The target is a DUF3006 domain-containing protein from Carnobacterium.

Target sequence: MKMVLEEIEGDLARFIPDEGASFHVKKSLLPEKYQIGEVYEVTISEGQVSMIEPLKEETQERLAKMRQKRKKLLNKRKK

Starting minibinder: PSEEEIERALDKLLAIMLAKYENDEEILERFLDFINRAVGLEDEEIADVILEIEKAQTRRELIKLFRKLNRLVRKKEPNFDFSELIAEVLGQ

Modelled complex:
Amino acid sequence: MKMVLEEIEGDLARFIPDEGASFHVKKSLLPEKYQIGEVYEVTISEGQVSMIEPLKEETQERLAKMRQKRKKLLNKRKK
Amino acid sequence: PSEEEIERALDKLLAIMLAKYENDEEILERFLDFINRAVGLEDEEIADVILEIEKAQTRRELIKLFRKLNRLVRKKEPNFDFSELIAEVLGQ
Repeated sequence: MKMVLEEIEGDLARFIPDEGASFHVKKSLLPEKYQIGEVYEVTISEGQVSMIEPLKEETQERLAKMRQKRKKLLNKRKK
Repeated sequence: PSEEEIERALDKLLAIMLAKYENDEEILERFLDFINRAVGLEDEEIADVILEIEKAQTRRELIKLFRKLNRLVRKKEPNFDFSELIAEVLGQ
């Protein structure tokens, strides 16, 4: 499942899945070089999180979409 | 701070907002308008706050930084107030 890392507080990481409610995991399950705002592939096996891996291309695609949206609004405002 | 540093600081925020509000175009546009107004003032204090947002890890840290950002924007554009937007998108 694709999820975005939203927040780190104490021992818990909060993810925003593409569908459904916020999802919490232990911070220790994150890759060492995690980044808030990145998209991750989260694999659940037998009801337990088994893998959290960054999706770098997906992250950049989503950021490009938002940057374009911001720039369109910026150009509209300056006119 | 450089324009590239500011854009990098904004990436984290843009990614989170898209994840939470992909289907709510109105909230996304209001949020982006706030960011665009803040950046457009070309204020060093505003730029510094935006760079601090990149380092924030908790929602509470983000709320404090956004409230500070709103105060700085209002010093130069007192007719704009983003307090309700901040509460709506970060107060949950």

All structures and binding changes here are computed predictions, unconfirmed by measurement.

Problem: The first trial makes the binder mutations T58I+Q92S. Loop residue T58 rests against target E9, while Q92 has no steady contact. What happens?

Solution: The variant is predicted to bind much more weakly than the parent sequence (the best design so far), with no reliable pose. The contacts do not explain why.

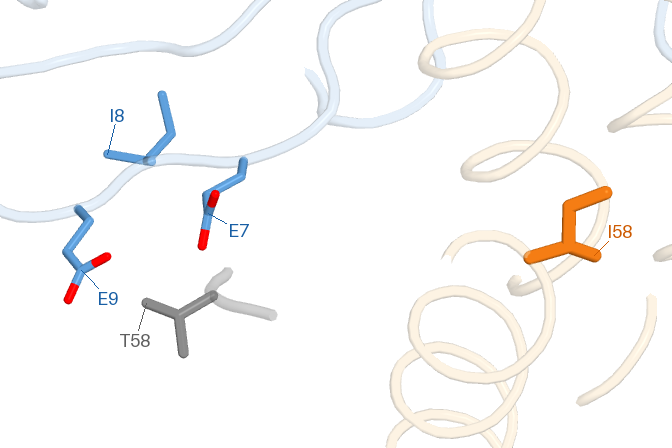
T58I overlaid on the parent pose near target E7, I8 and E9, with the old side chain gray, the new one orange and target residues blue. These views use one predicted model apiece and draw its polar contacts as dashes; a bond that most other predictions lack is treated as absent in the text.

Problem: E7 in helix 1 forms a salt bridge with target R70, and loop residue E22 has no steady partner. What does E7V+E22Q do?

Solution: Predicted binding is about unchanged, so the parent stays. V7 only grazes R70, while Q22 hydrogen-bonds to the backbone of target D18. The bridge seems dispensable, unless the new bond compensates.

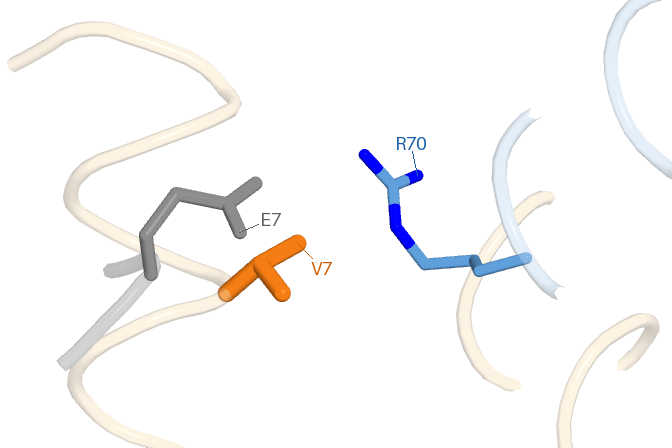
E7V beside target R70.

Problem: E7P+L28A replaces that same glutamate and a helix 2 leucine that brushes target M66. How does it fare?

Solution: It is predicted to bind far more weakly, without a dependable pose. Since valine is tolerated at position 7, proline may be distorting the helix, though L28A could also contribute.

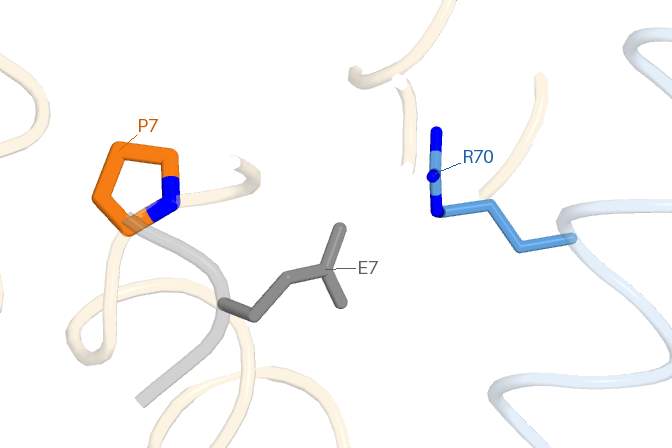
E7P beside target R70.

Problem: A19 packs against target V4 and I16. N36 hydrogen-bonds to target R70, including its backbone, and touches L74. Q57 pairs backbones with target I8 and touches I36. What about A19D+N36D+Q57S?

Solution: The variant is predicted to bind much more weakly, and no clear pose emerges. Aspartate plausibly suits the nonpolar patch at position 19 poorly, and at 36 it lacks asparagine's side-chain hydrogen-bond donor.

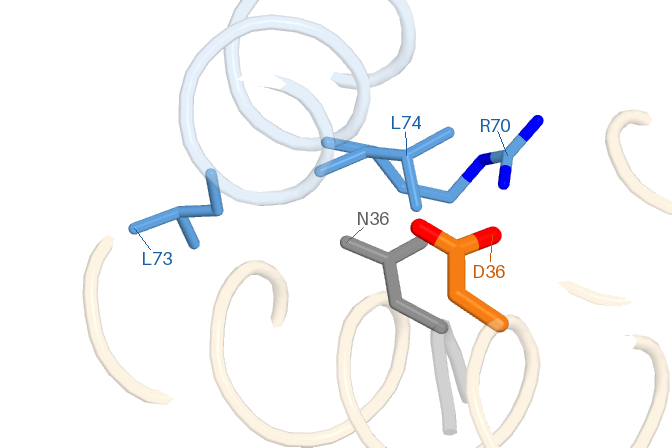
N36D overlaid on the parent pose near target R70, L73 and L74.

Problem: A15 lies against target G37, L18 against R62 and M66, and T58 against E9. What follows from A15T+L18Y+T58F?

Solution: Predicted binding hardly changes, and the parent stays. T15 hydrogen-bonds to the G37 backbone, and the three new residues add contacts with target L63, K65 and I8, respectively. Binder R59 loses its salt bridge to target E6, perhaps offsetting these gains.

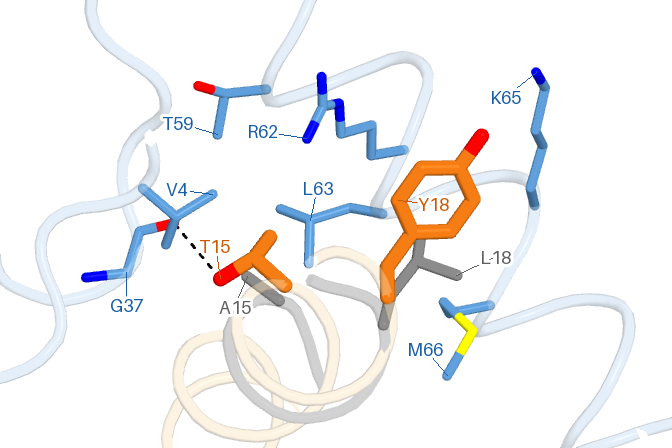
A15T+L18Y among target G37, R62, L63, K65 and M66.

Problem: L32 in helix 2 packs against target M66, K69, R70 and L73, N36 holds R70, and D81 has no steady contact. What does L32G+N36E+D81N do?

Solution: With no credible pose, it is predicted to bind far more weakly. Glycine removes a nonpolar side chain and tends to loosen helices, a likely cost alongside replacing N36.

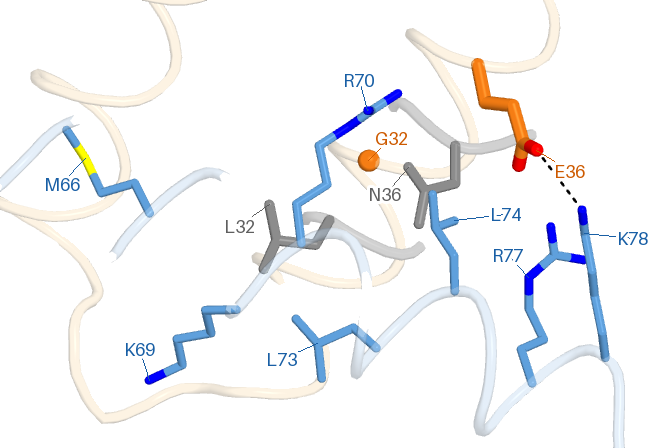
L32G+N36E facing target M66, K69, R70, L73 and L74.

Problem: R59 in helix 4 forms a salt bridge with target E6, bonds through its backbone to target E7, and sits near the like-charged R14. L13 has no steady contact. How does L13A+R59E compare?

Solution: It is predicted to bind more tightly and becomes the parent sequence. E59 keeps the backbone bond and pairs with R14, but lies near the acidic E6 and E7. With both charges nearby, neither sign is obviously preferable, and L13A may contribute indirectly.

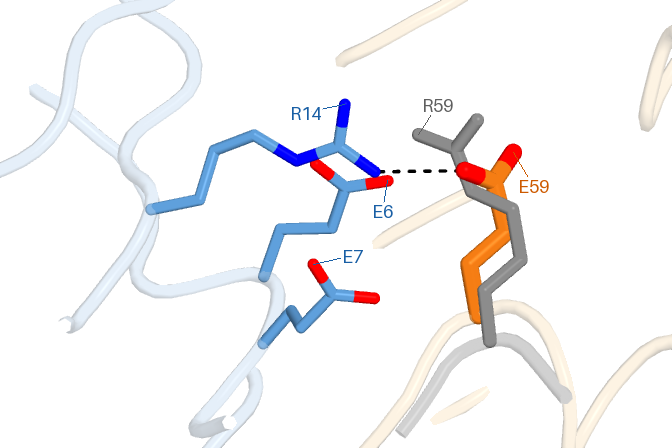
R59E among target E6, E7 and R14.

Problem: L32 and N36 both meet target R70, while R60 forms a salt bridge with target E9. What comes of L32E+N36W+R60H?

Solution: This variant is predicted to bind much more weakly and has no trustworthy pose. Charge at a packing position, bulk at 36 and a weakened pairing with E9 are all possible causes.

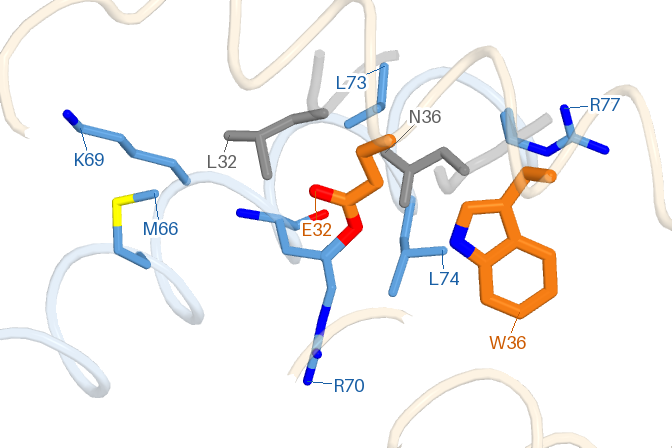
L32E+N36W facing target M66, K69, R70, L73 and L74.

Problem: L32I+N36E+T58S changes the same helix 2 pair, plus a threonine now touching target E7 and E9. What is the result?

Solution: It is predicted to bind far more weakly, its placement uncertain. Position 32 stays nonpolar, which casts suspicion on N36E, although isoleucine's shape or T58S could matter.

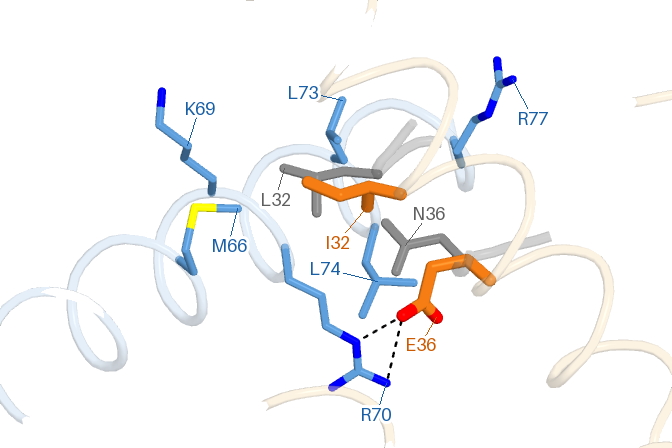
L32I+N36E facing target M66, K69, R70, L73 and L74.

Problem: D33 forms a salt bridge with target R77, R37 lies against that same arginine, and Q57 meets target I8 and I36. What does D33Q+R37Y+Q57N change?

Solution: Predicted binding is much the same, leaving the parent in place. Q33 and Y37 only skim R77, so losing an attraction and a repulsion may balance out. N57 keeps both contacts, including the backbone bond.

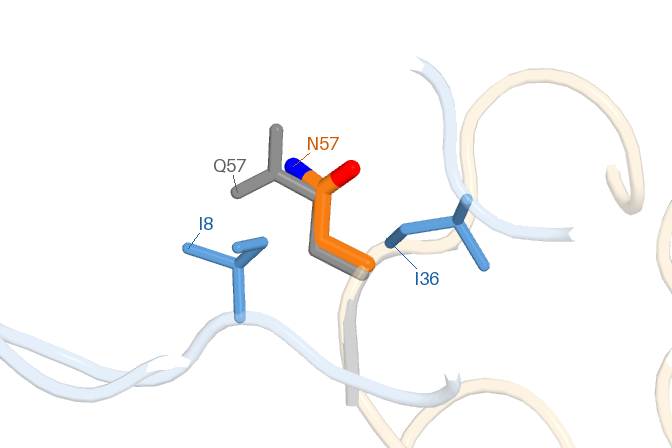
Q57N beside target I8 and I36.

Problem: L18 packs against target R62 and M66, R37 crowds target R77, and I63 has no steady contact. How does L18G+R37K+I63G fare?

Solution: The variant is predicted to bind more tightly and is carried forward. G18 only brushes M66, K37 leaves R77, and binder L32 loses its M66 and L73 contacts. Relieved repulsion may help, but the contacts do not readily explain the gain.

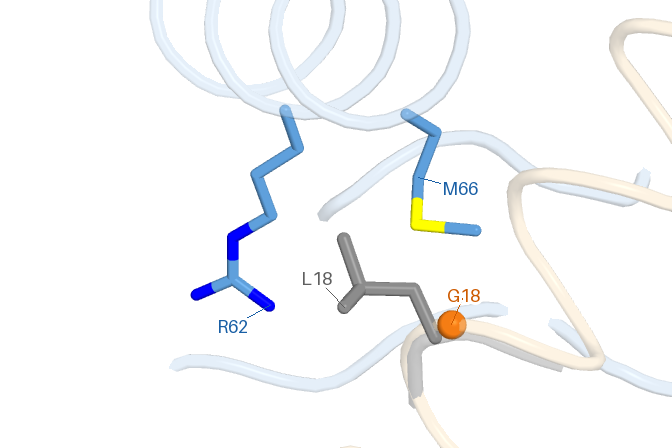
L18G beside target R62 and M66.

Problem: E25 and R60 form salt bridges with target K69 and E9, and N36 hydrogen-bonds to target R70. What about E25K+N36D+R60K?

Solution: It is predicted to bind much more weakly. K25 and K60 lose steady contact. D36 forms salt bridges with target R70 and R77 but gives up the backbone hydrogen bond and L74 contact. The new charge pairs apparently cannot cover these losses.

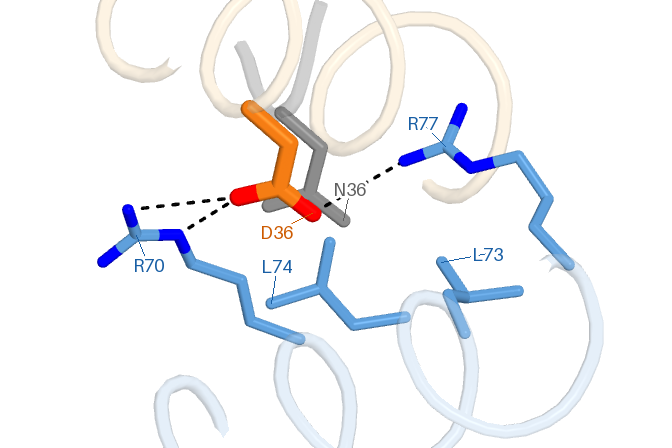
N36D among target R70, L73, L74 and R77.

Problem: G18 grazes target M66, A56 grazes target I36, and E59 pairs with target R14 near E6 and E7. What does G18N+A56I+E59R do?

Solution: Predicted to bind more tightly, it becomes the new parent sequence. N18 packs against M66, I56 still only grazes I36, and R59 bridges to target E7. Binder E29 and L32 regain target L73. Both directions of the swap at 59 accompany gains, so restored packing may matter more than that charge.

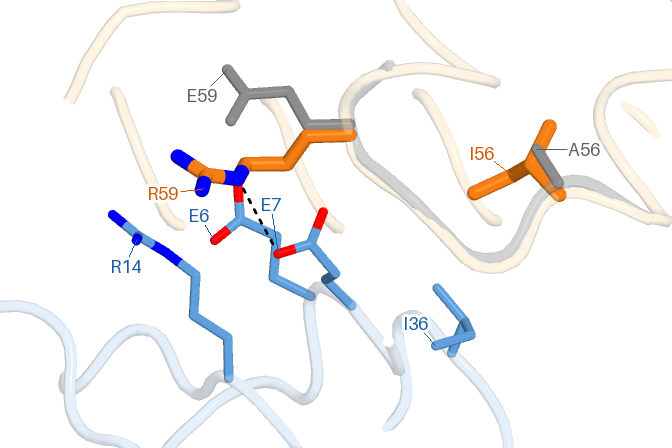
A56I+E59R near target E6, E7, R14 and I36.

Problem: E29 rests on target L73, and R59 lies against target E6, E7 and R14. What follows from E29L+R59Y?

Solution: The variant is predicted to bind far more weakly, with no convincing pose. A rigid ring may fit this charged site poorly, though E29L is not tested separately.

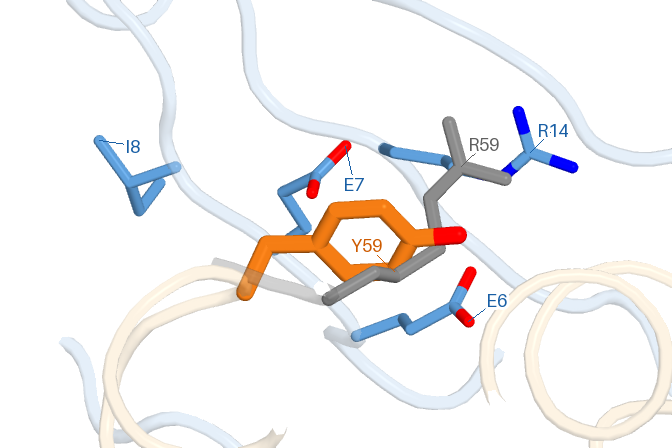
R59Y overlaid on the parent pose near target E6, E7, I8 and R14.

Problem: L14 in helix 1 packs against target M66, and D33 pairs with target R77. How does L14F+D33Q compare?

Solution: It is predicted to bind much more weakly. F14 additionally reaches target R67 and R70, Q33 loses the bridge, and binder R59 switches its bridge from target E7 to E6. D33Q was tolerated in another combination, so the bulky ring is the likelier cause.

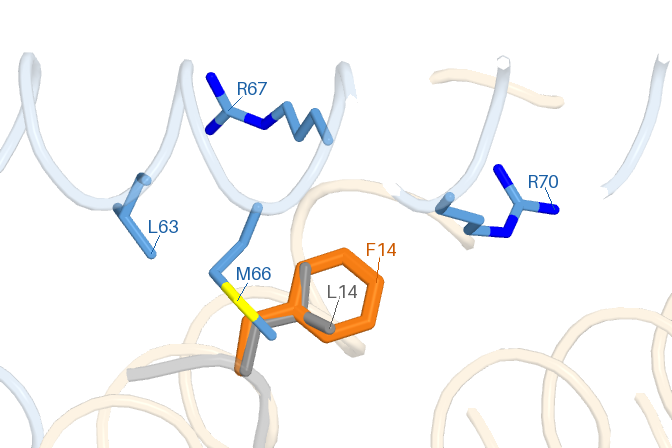
L14F among target L63, M66, R67 and R70.

Problem: K20 pairs with target E6 and touches I16, L32 meets target K69, R70 and L73, and I56 brushes target I36. What does K20I+L32V+I56A do?

Solution: This combination is predicted to bind far more weakly. I20 keeps I16 but loses the salt bridge, V32 no longer reaches K69, and A56 still brushes I36. Lost charge pairing and thinner packing probably both cost something.

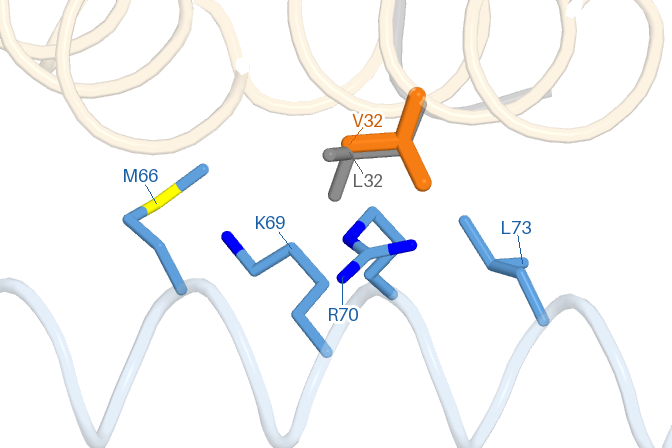
L32V facing target M66, K69, R70 and L73.

Problem: L14 touches target M66, N36 bonds to target R70, and R59 bridges to target E7. What comes of L14A+N36E+R59K?

Solution: Lacking a reliable pose, it is predicted to bind much more weakly. Alanine probably leaves a gap at M66, and glutamate cannot donate asparagine's side-chain hydrogen bonds. The effect of R59K is unclear.

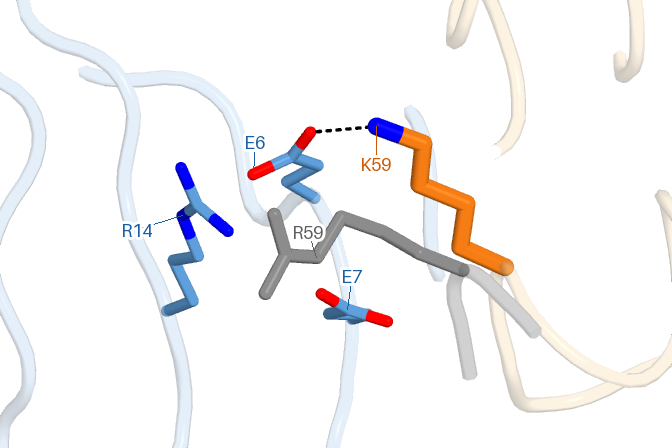
R59K among target E6, E7 and R14.

Problem: D11 touches target L63 and pairs with R67, while L32 and N36 lie along target R70. How does D11E+L32E+N36L fare?

Solution: It is predicted to bind far more weakly, with no settled pose. D11E keeps its charge, so a likelier cause is putting charge where leucine packed and leucine where asparagine hydrogen-bonded.

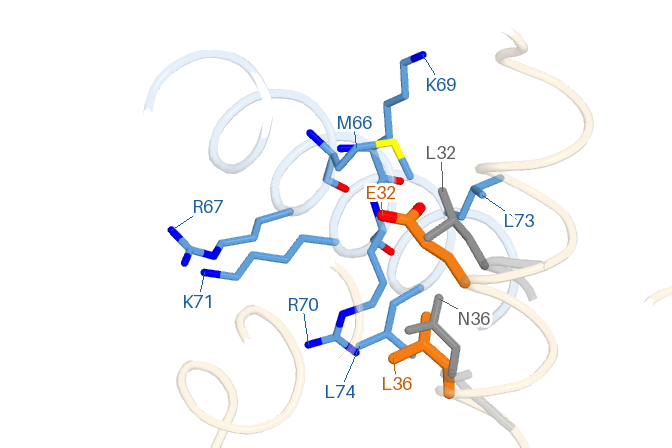
L32E+N36L overlaid on the parent pose near target M66, K69, R70, L73 and L74.

The best design carries L13A+L18N+R37K+A56I+I63G and is predicted to bind much more tightly than the start.

Final sequence: PSEEEIERALDKALAIMNAKYENDEEILERFLDFINKAVGLEDEEIADVILEIEKIQTRRELGKLFRKLNRLVRKKEPNFDFSELIAEVLGQ

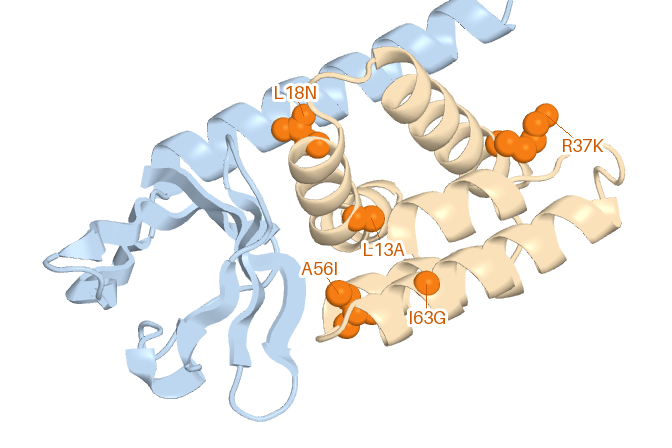
The final complex, with the target pale blue, the binder pale orange and side chains differing from the start as orange spheres.

Along the target's helix, the predictions favor leucine at binder position 14 against M66, leucine at 32 against K69, R70 and L73, and asparagine at 36 hydrogen-bonding to R70. Every variant replacing L14, L32 or N36 fares much worse, though always with other mutations present. Acidic D11 and E25 complement target R67 and K69.

On the target's strands, the predictions favor a small nonpolar residue at binder position 19, lysine at 20 for target E6, and backbone bonds from 57 and 59 to target I8 and E7. Position 59 accepts arginine or glutamate, and 18 and 37 tolerate varied side chains. They argue against proline in helix 1, extra bulk at 14, charge at 19 or 32, and acids at 36, even ones that form new salt bridges.